# Mutating a nanobody against an Acidiplasma AMP-binding protein

The target is an AMP-binding protein from Acidiplasma, possibly a single domain of it.

Target sequence: MQNQSFLLYDIFSNNVLKNPNKIAIIFNNIKITYNEVKRRADKLANWFTLNGYRKGDITVVHLPNSPDFLIAHLAISKLGGIISTMHMPYARADIKNALEEIKPAFIITESRYKNTDLIKLFEELSNEIGISPRLIFRSEEDIPSHTTLERIYKDSNITNDAPQQMNYMIMIAWDYFLHPVPMDILRPACIHMTPS

Starting nanobody, numbered sequentially: QVQLQESGGGLVQPGGSLRLSCAASGRTSSDYVTGWFRQAPGKGREFVASINSRSGLIDYTDSVKGRFTISRDNAKNTMYLQMNNLKPEDTATYYCARQDIGLGVSPDGPKIHWGQGTQVTVSS

All structures and binding outcomes here are computed predictions, not laboratory measurements.

## Round 1: R27N and L57N

Binder R27 in CDR1 has no stable target contact, while L57 in CDR2 rests against target I11. Do R27N and L57N reduce affinity?

Result: Yes, predicted affinity falls sharply, and no reliable pose emerges. Polar asparagine may suit I11 poorly, though neither mutation is tested alone. The starting design remains the parent.

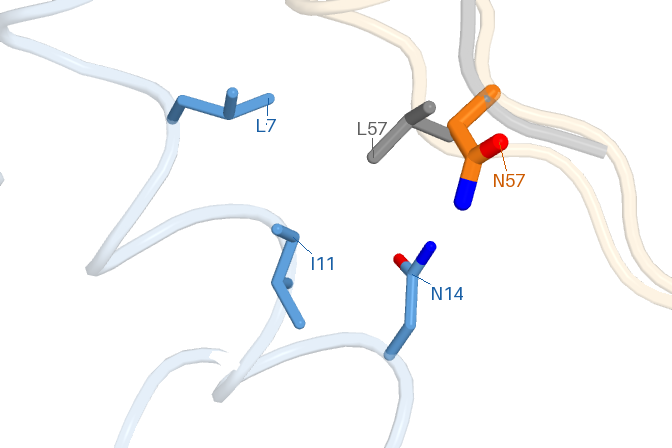
L57N overlaid on the parent's pose near target L7, I11 and N14, with the old side chain gray, the new orange and target residues blue. These views use one predicted model apiece and draw its polar contacts as dashes; a bond that most other predictions lack is treated as absent in the text.

## Round 2: Q99A and G104R

In CDR3, Q99 lies against target K38, and G104 grazes target N46 and N160. Does the Q99A/G104R variant hold on as well as the parent?

Result: No, its predicted hold is far weaker, with no dependable pose. Alanine may leave a gap, or arginine may crowd the loop. Both are dropped.

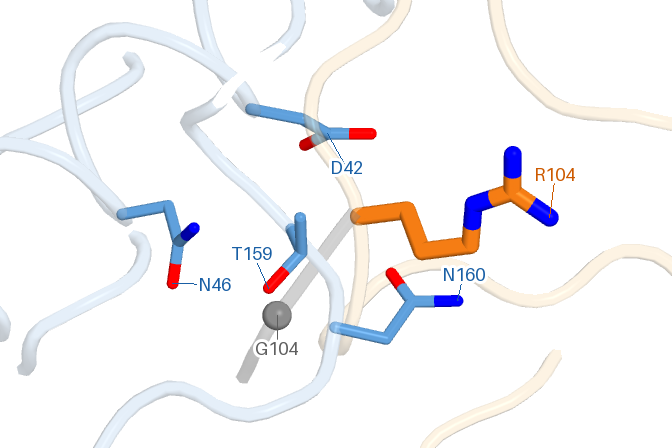
G104R overlaid on the parent's pose near target D42, N46 and N160.

## Round 3: Q99L and L103I

Binder Q99 meets target K38, and L103, also in CDR3, meets target L79. Should we expect Q99L and L103I to boost binding?

Result: Yes, a large boost is predicted, and this becomes the parent. L99 reaches target V16 and L17 as well as K38, while I103 leans on target K78. Leucine probably suits that hydrophobic patch better than glutamine, but the credit cannot be divided.

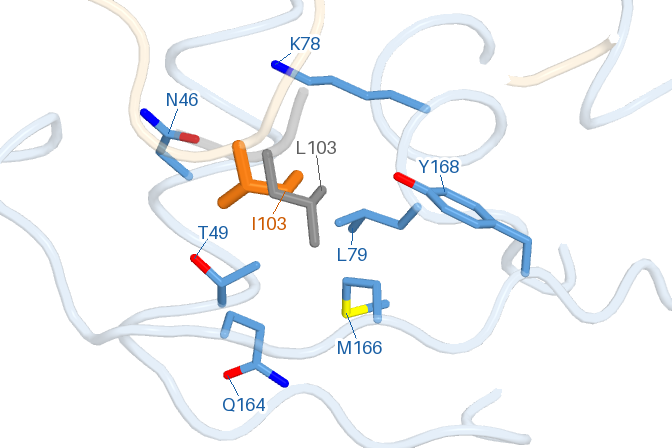
L103I among target residues including K78, L79 and M166.

## Round 4: R54L

R54 in CDR2 contacts target F6 and forms a salt bridge with target D10. Does R54L reduce affinity?

Result: Yes, predicted affinity drops steeply and the pose becomes uncertain. Leucine cannot pair with D10, which suggests the charge matters. R54 stays.

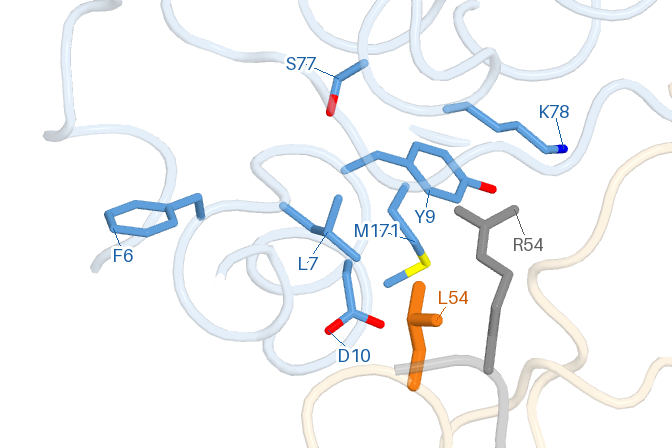
R54L near target F6, Y9 and D10.

## Round 5: A97Y, L99I and G102A

In CDR3, A97 brushes target L17, L99 covers target V16, L17 and K38, and G102's backbone hydrogen-bonds to target K78. Does the A97Y/L99I/G102A variant hold on as well?

Result: No, it is predicted to hold far less well, without a trustworthy pose. Tyrosine may be too bulky, though the other mutations could contribute. None is kept.

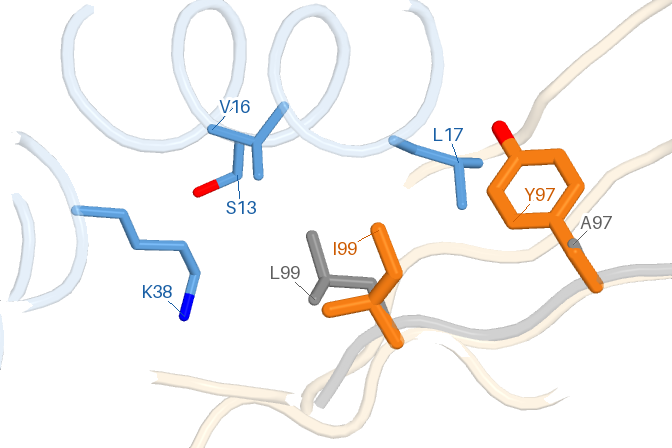
L99I and A97Y overlaid on the parent's pose near target V16, L17 and K38.

## Round 6: V33L

V33 in CDR1 sits against target S13, N14 and L17. Should we expect V33L to boost binding?

Result: Yes, a boost is predicted, and L33 joins the parent. It contacts S13 and N14. Binder S50 and D59 gain hydrogen bonds to N14, while binder N52 switches its bond from N14 to target D10. The longer side chain may help by rearranging this polar network.

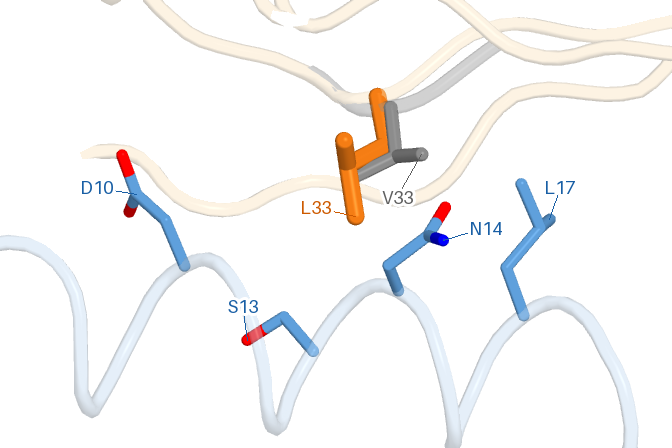
V33L beside target S13, N14 and L17.

## Round 7: A97V

Binder A97 only skims target L17. Does A97V reduce affinity?

Result: Yes, predicted affinity decreases, so alanine stays. Valine makes fuller contact with L17, so contacts alone do not explain the loss. Extra bulk may disturb the base of CDR3.

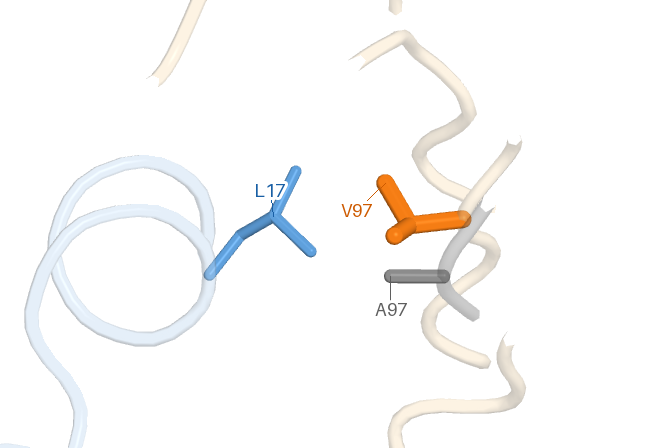
A97V beside target L17.

## Round 8: L33R, S50N and S106N

Binder L33 contacts target S13 and N14, S50 in CDR2 hydrogen-bonds to N14, and S106 in CDR3 grazes target N160. Does the L33R/S50N/S106N variant hold on as well?

Result: No, the modelled hold is much weaker and no pose is convincing. Larger polar residues may disrupt the network around N14. The parent stands.

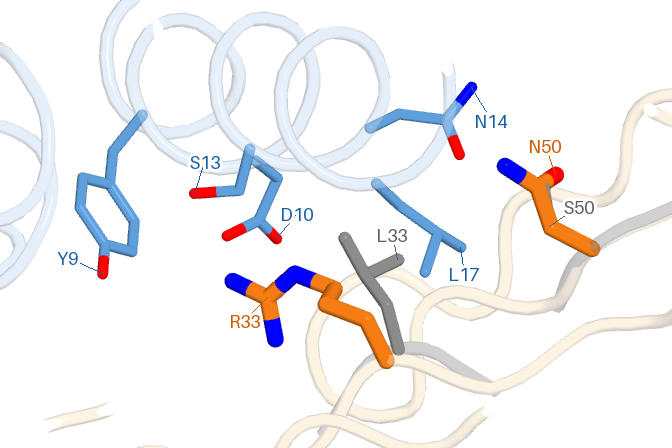
L33R and S50N overlaid on the parent's pose near target S13, N14 and L17.

## Round 9: D100Q and P110Q

In CDR3, D100's backbone hydrogen-bonds to target K38, and P110 lies against target N35, K38 and R39. Should we expect D100Q and P110Q to boost binding?

Result: No, predicted binding is about the same, and neither is adopted. Q100 keeps the bond, plausibly because it needs only the backbone, and Q110 still meets R39.

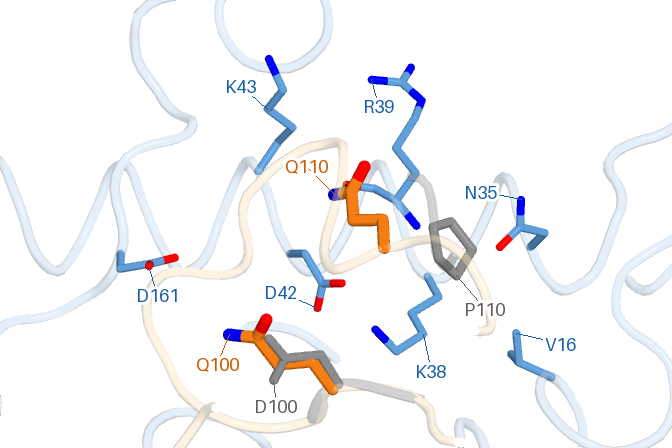
P110Q and D100Q near target N35, K38 and R39.

## Round 10: D59Y, G104Q and S106Q

D59 in CDR2 hydrogen-bonds to target N14 and forms a salt bridge with target K18. Binder G104 skims target N46 and N160, and S106 skims N160. Do D59Y, G104Q and S106Q reduce affinity?

Result: Yes, computed affinity plunges, leaving no reliable pose. Losing the charge opposite K18 or crowding CDR3 could each be responsible. All are discarded.

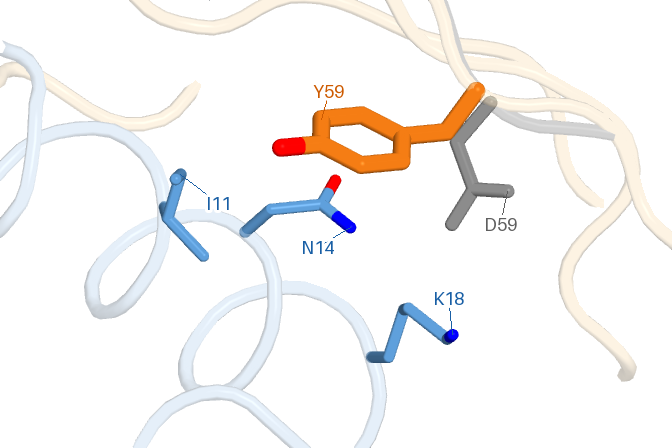
D59Y near target I11, N14 and K18.

## Round 11: A97P

Binder A97 lightly touches target L17. Does the A97P variant hold on as well?

Result: No, its predicted grip is far poorer and its placement uncertain. Proline lacks a backbone NH and may distort the strand entering CDR3. Alanine, the smallest residue tried here, stays.

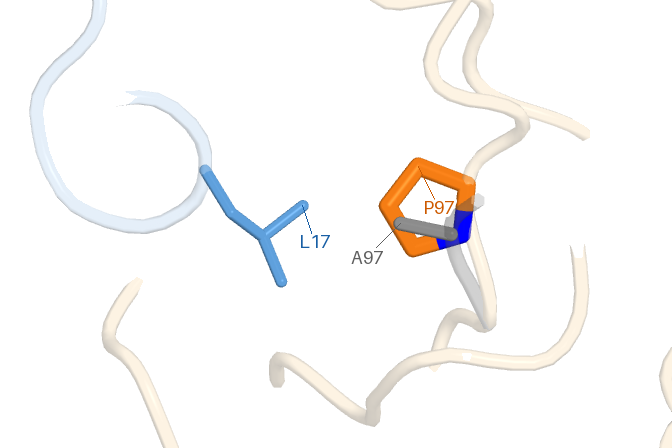
A97P overlaid on the parent's pose beside target L17.

## Round 12: I103T and I112T

In CDR3, I103 now rests on target L79, and I112 on target L17 and P20. Should we expect I103T and I112T to boost binding?

Result: No, little change is predicted, and the parent stays. The pose shifts: T103 meets target D161, and T112 only brushes L17. The new placement may offset the lost hydrophobic contacts.

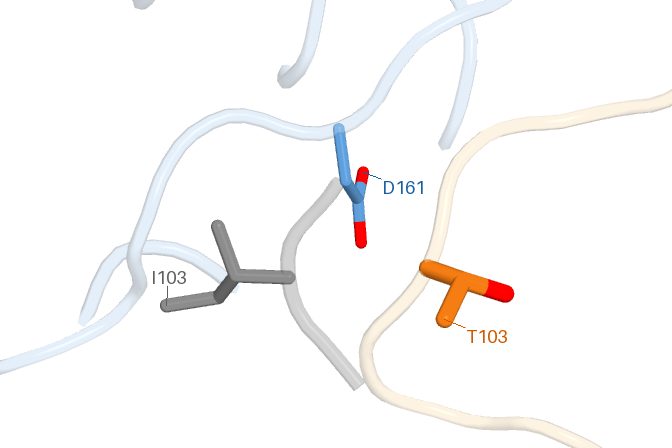
I103T near target D161, with the parent overlaid on the new pose.

## Round 13: S55D and G104A

S55 in CDR2 grazes target D10, and binder G104 grazes target N46 and N160. Do S55D and G104A reduce affinity?

Result: Yes, predicted affinity falls greatly, with no credible pose. Aspartate may repel D10, or the loop may need glycine's flexibility. Neither is kept.

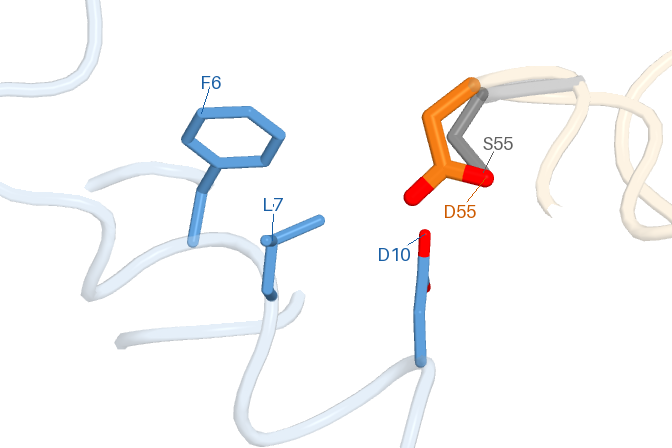
S55D overlaid on the parent's pose near target F6, L7 and D10.

## Round 14: R54N and S106H

Binder R54 forms its salt bridge with target D10, and S106 sits at the edge of target N160. Does the R54N/S106H variant hold on as well?

Result: No, a far weaker hold is predicted, and the pose is unresolved. Like leucine, asparagine lacks the charge to pair with D10, though histidine may also hurt. Both are dropped.

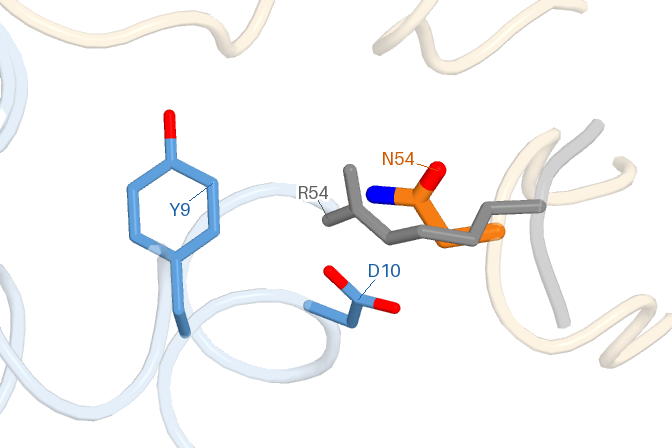
R54N overlaid on the parent's pose near target Y9 and D10.

## Round 15: T34S, G102S and G109H

T34 in CDR1 has no lasting target contact. In CDR3, G102's backbone bonds to target K78, and G109 skims target R39. Should we expect T34S, G102S and G109H to boost binding?

Result: Yes, a boost is predicted, and this becomes the parent. S34 brushes target L17, S102 keeps the backbone bond, and H109 has no stable target contact. These contacts do not explain the gain.

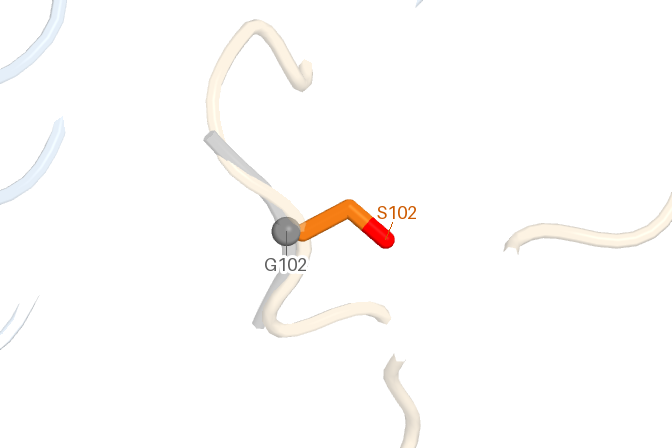
G102S, with no target residue close enough to be drawn.

## Round 16: P107L, D108N and P110I

In CDR3, P107 lies against target K43, D108 forms a salt bridge with it, and P110 meets target R39. Do P107L, D108N and P110I reduce affinity?

Result: Yes, modelled affinity drops sharply, without a dependable pose. Removing the prolines may loosen the loop, and asparagine gives up the charge pairing. The parent stands.

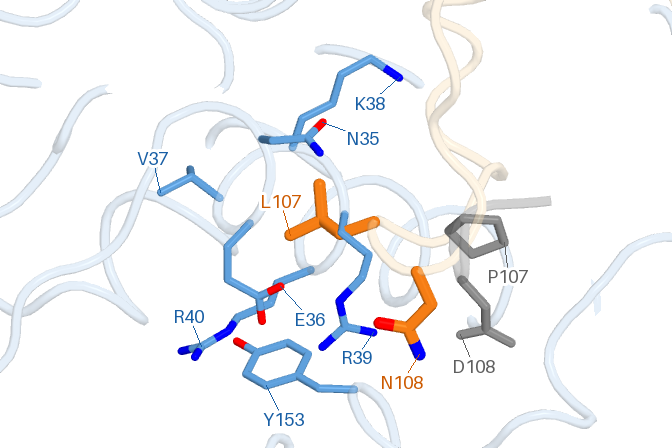
P107L and D108N overlaid on the parent's pose near target N35, K38 and R39.

## Round 17: R54L, P107I and I112F

Binder R54 engages target F6 and D10, P107 meets target K43, and I112 covers target L17 and P20. Does the R54L/P107I/I112F variant hold on as well?

Result: No, its predicted hold is much worse, with no clear pose. R54L alone did similar damage, so this says little about the other mutations. None is kept.

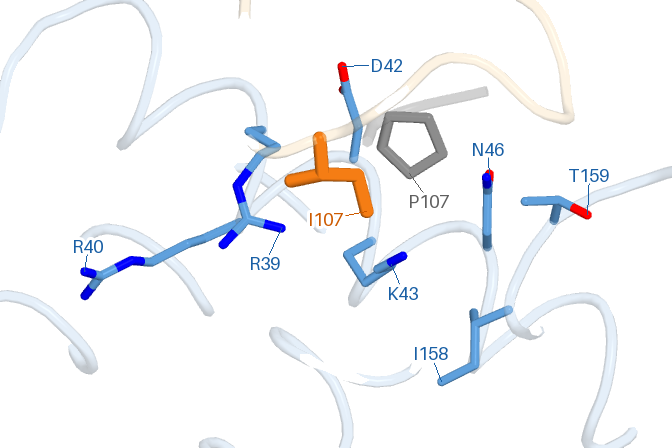
P107I overlaid on the parent's pose near target R39, D42 and K43.

## Round 18: S30I and G104S

S30 in CDR1 makes no stable target contact, while G104's backbone now hydrogen-bonds to target N46. Should we expect S30I and G104S to boost binding?

Result: No, a decline is predicted, and the parent stays. I30 still lacks a stable contact, and S104's backbone bonds to target N160 instead. Serine may bend the loop differently from glycine.

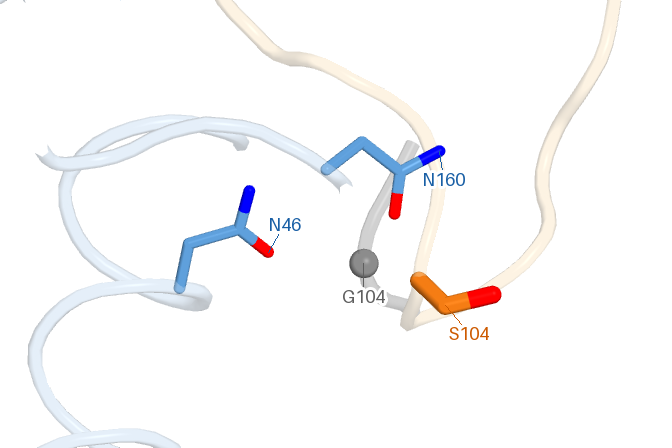
G104S near target N46 and N160.

## What this target wants from a binder

The best design comes from round 15 and carries V33L, T34S, Q99L, G102S, L103I and G109H. It is predicted to bind far better than the start, with a confidently modelled interface.

Final sequence: QVQLQESGGGLVQPGGSLRLSCAASGRTSSDYLSGWFRQAPGKGREFVASINSRSGLIDYTDSVKGRFTISRDNAKNTMYLQMNNLKPEDTATYYCARLDISIGVSPDHPKIHWGQGTQVTVSS

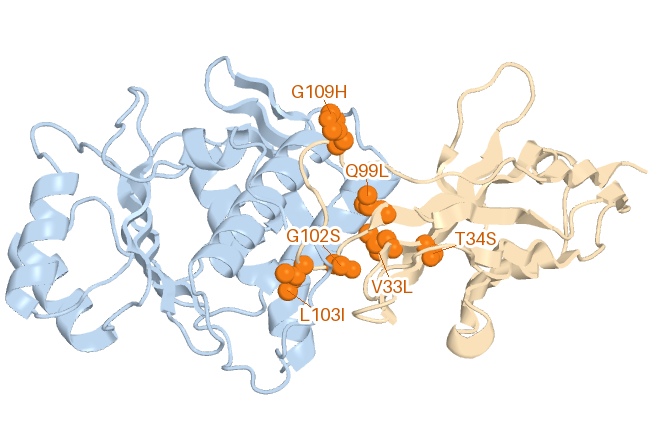
The final complex, with the target pale blue, the binder pale orange and side chains that differ from the start as orange spheres.

The predictions favor hydrophobic cover around target L17, supplied by binder L33, L99, I112 and framework F37. Binder F47 lies against target K18, I101 against Y9, and I103 against K78, L79 and M166, although threonines at 103 and 112 together are tolerated in a shifted pose.

They also favor complementary charges: binder R54 with target D10, D59 with K18, and D108 with K43. Only R54 is tested alone. Binder S50 and D59 supply hydrogen bonds to target N14.

CDR3 appears to depend on its shape, with backbone bonds from binder positions 100 and 102 to target K38 and K78, and from 104 and 105 to target N46. The predictions favor keeping A97 small and argue against removing R54's charge. Every variant replacing binder G104, S106 or P107 also fares worse, though always alongside other mutations.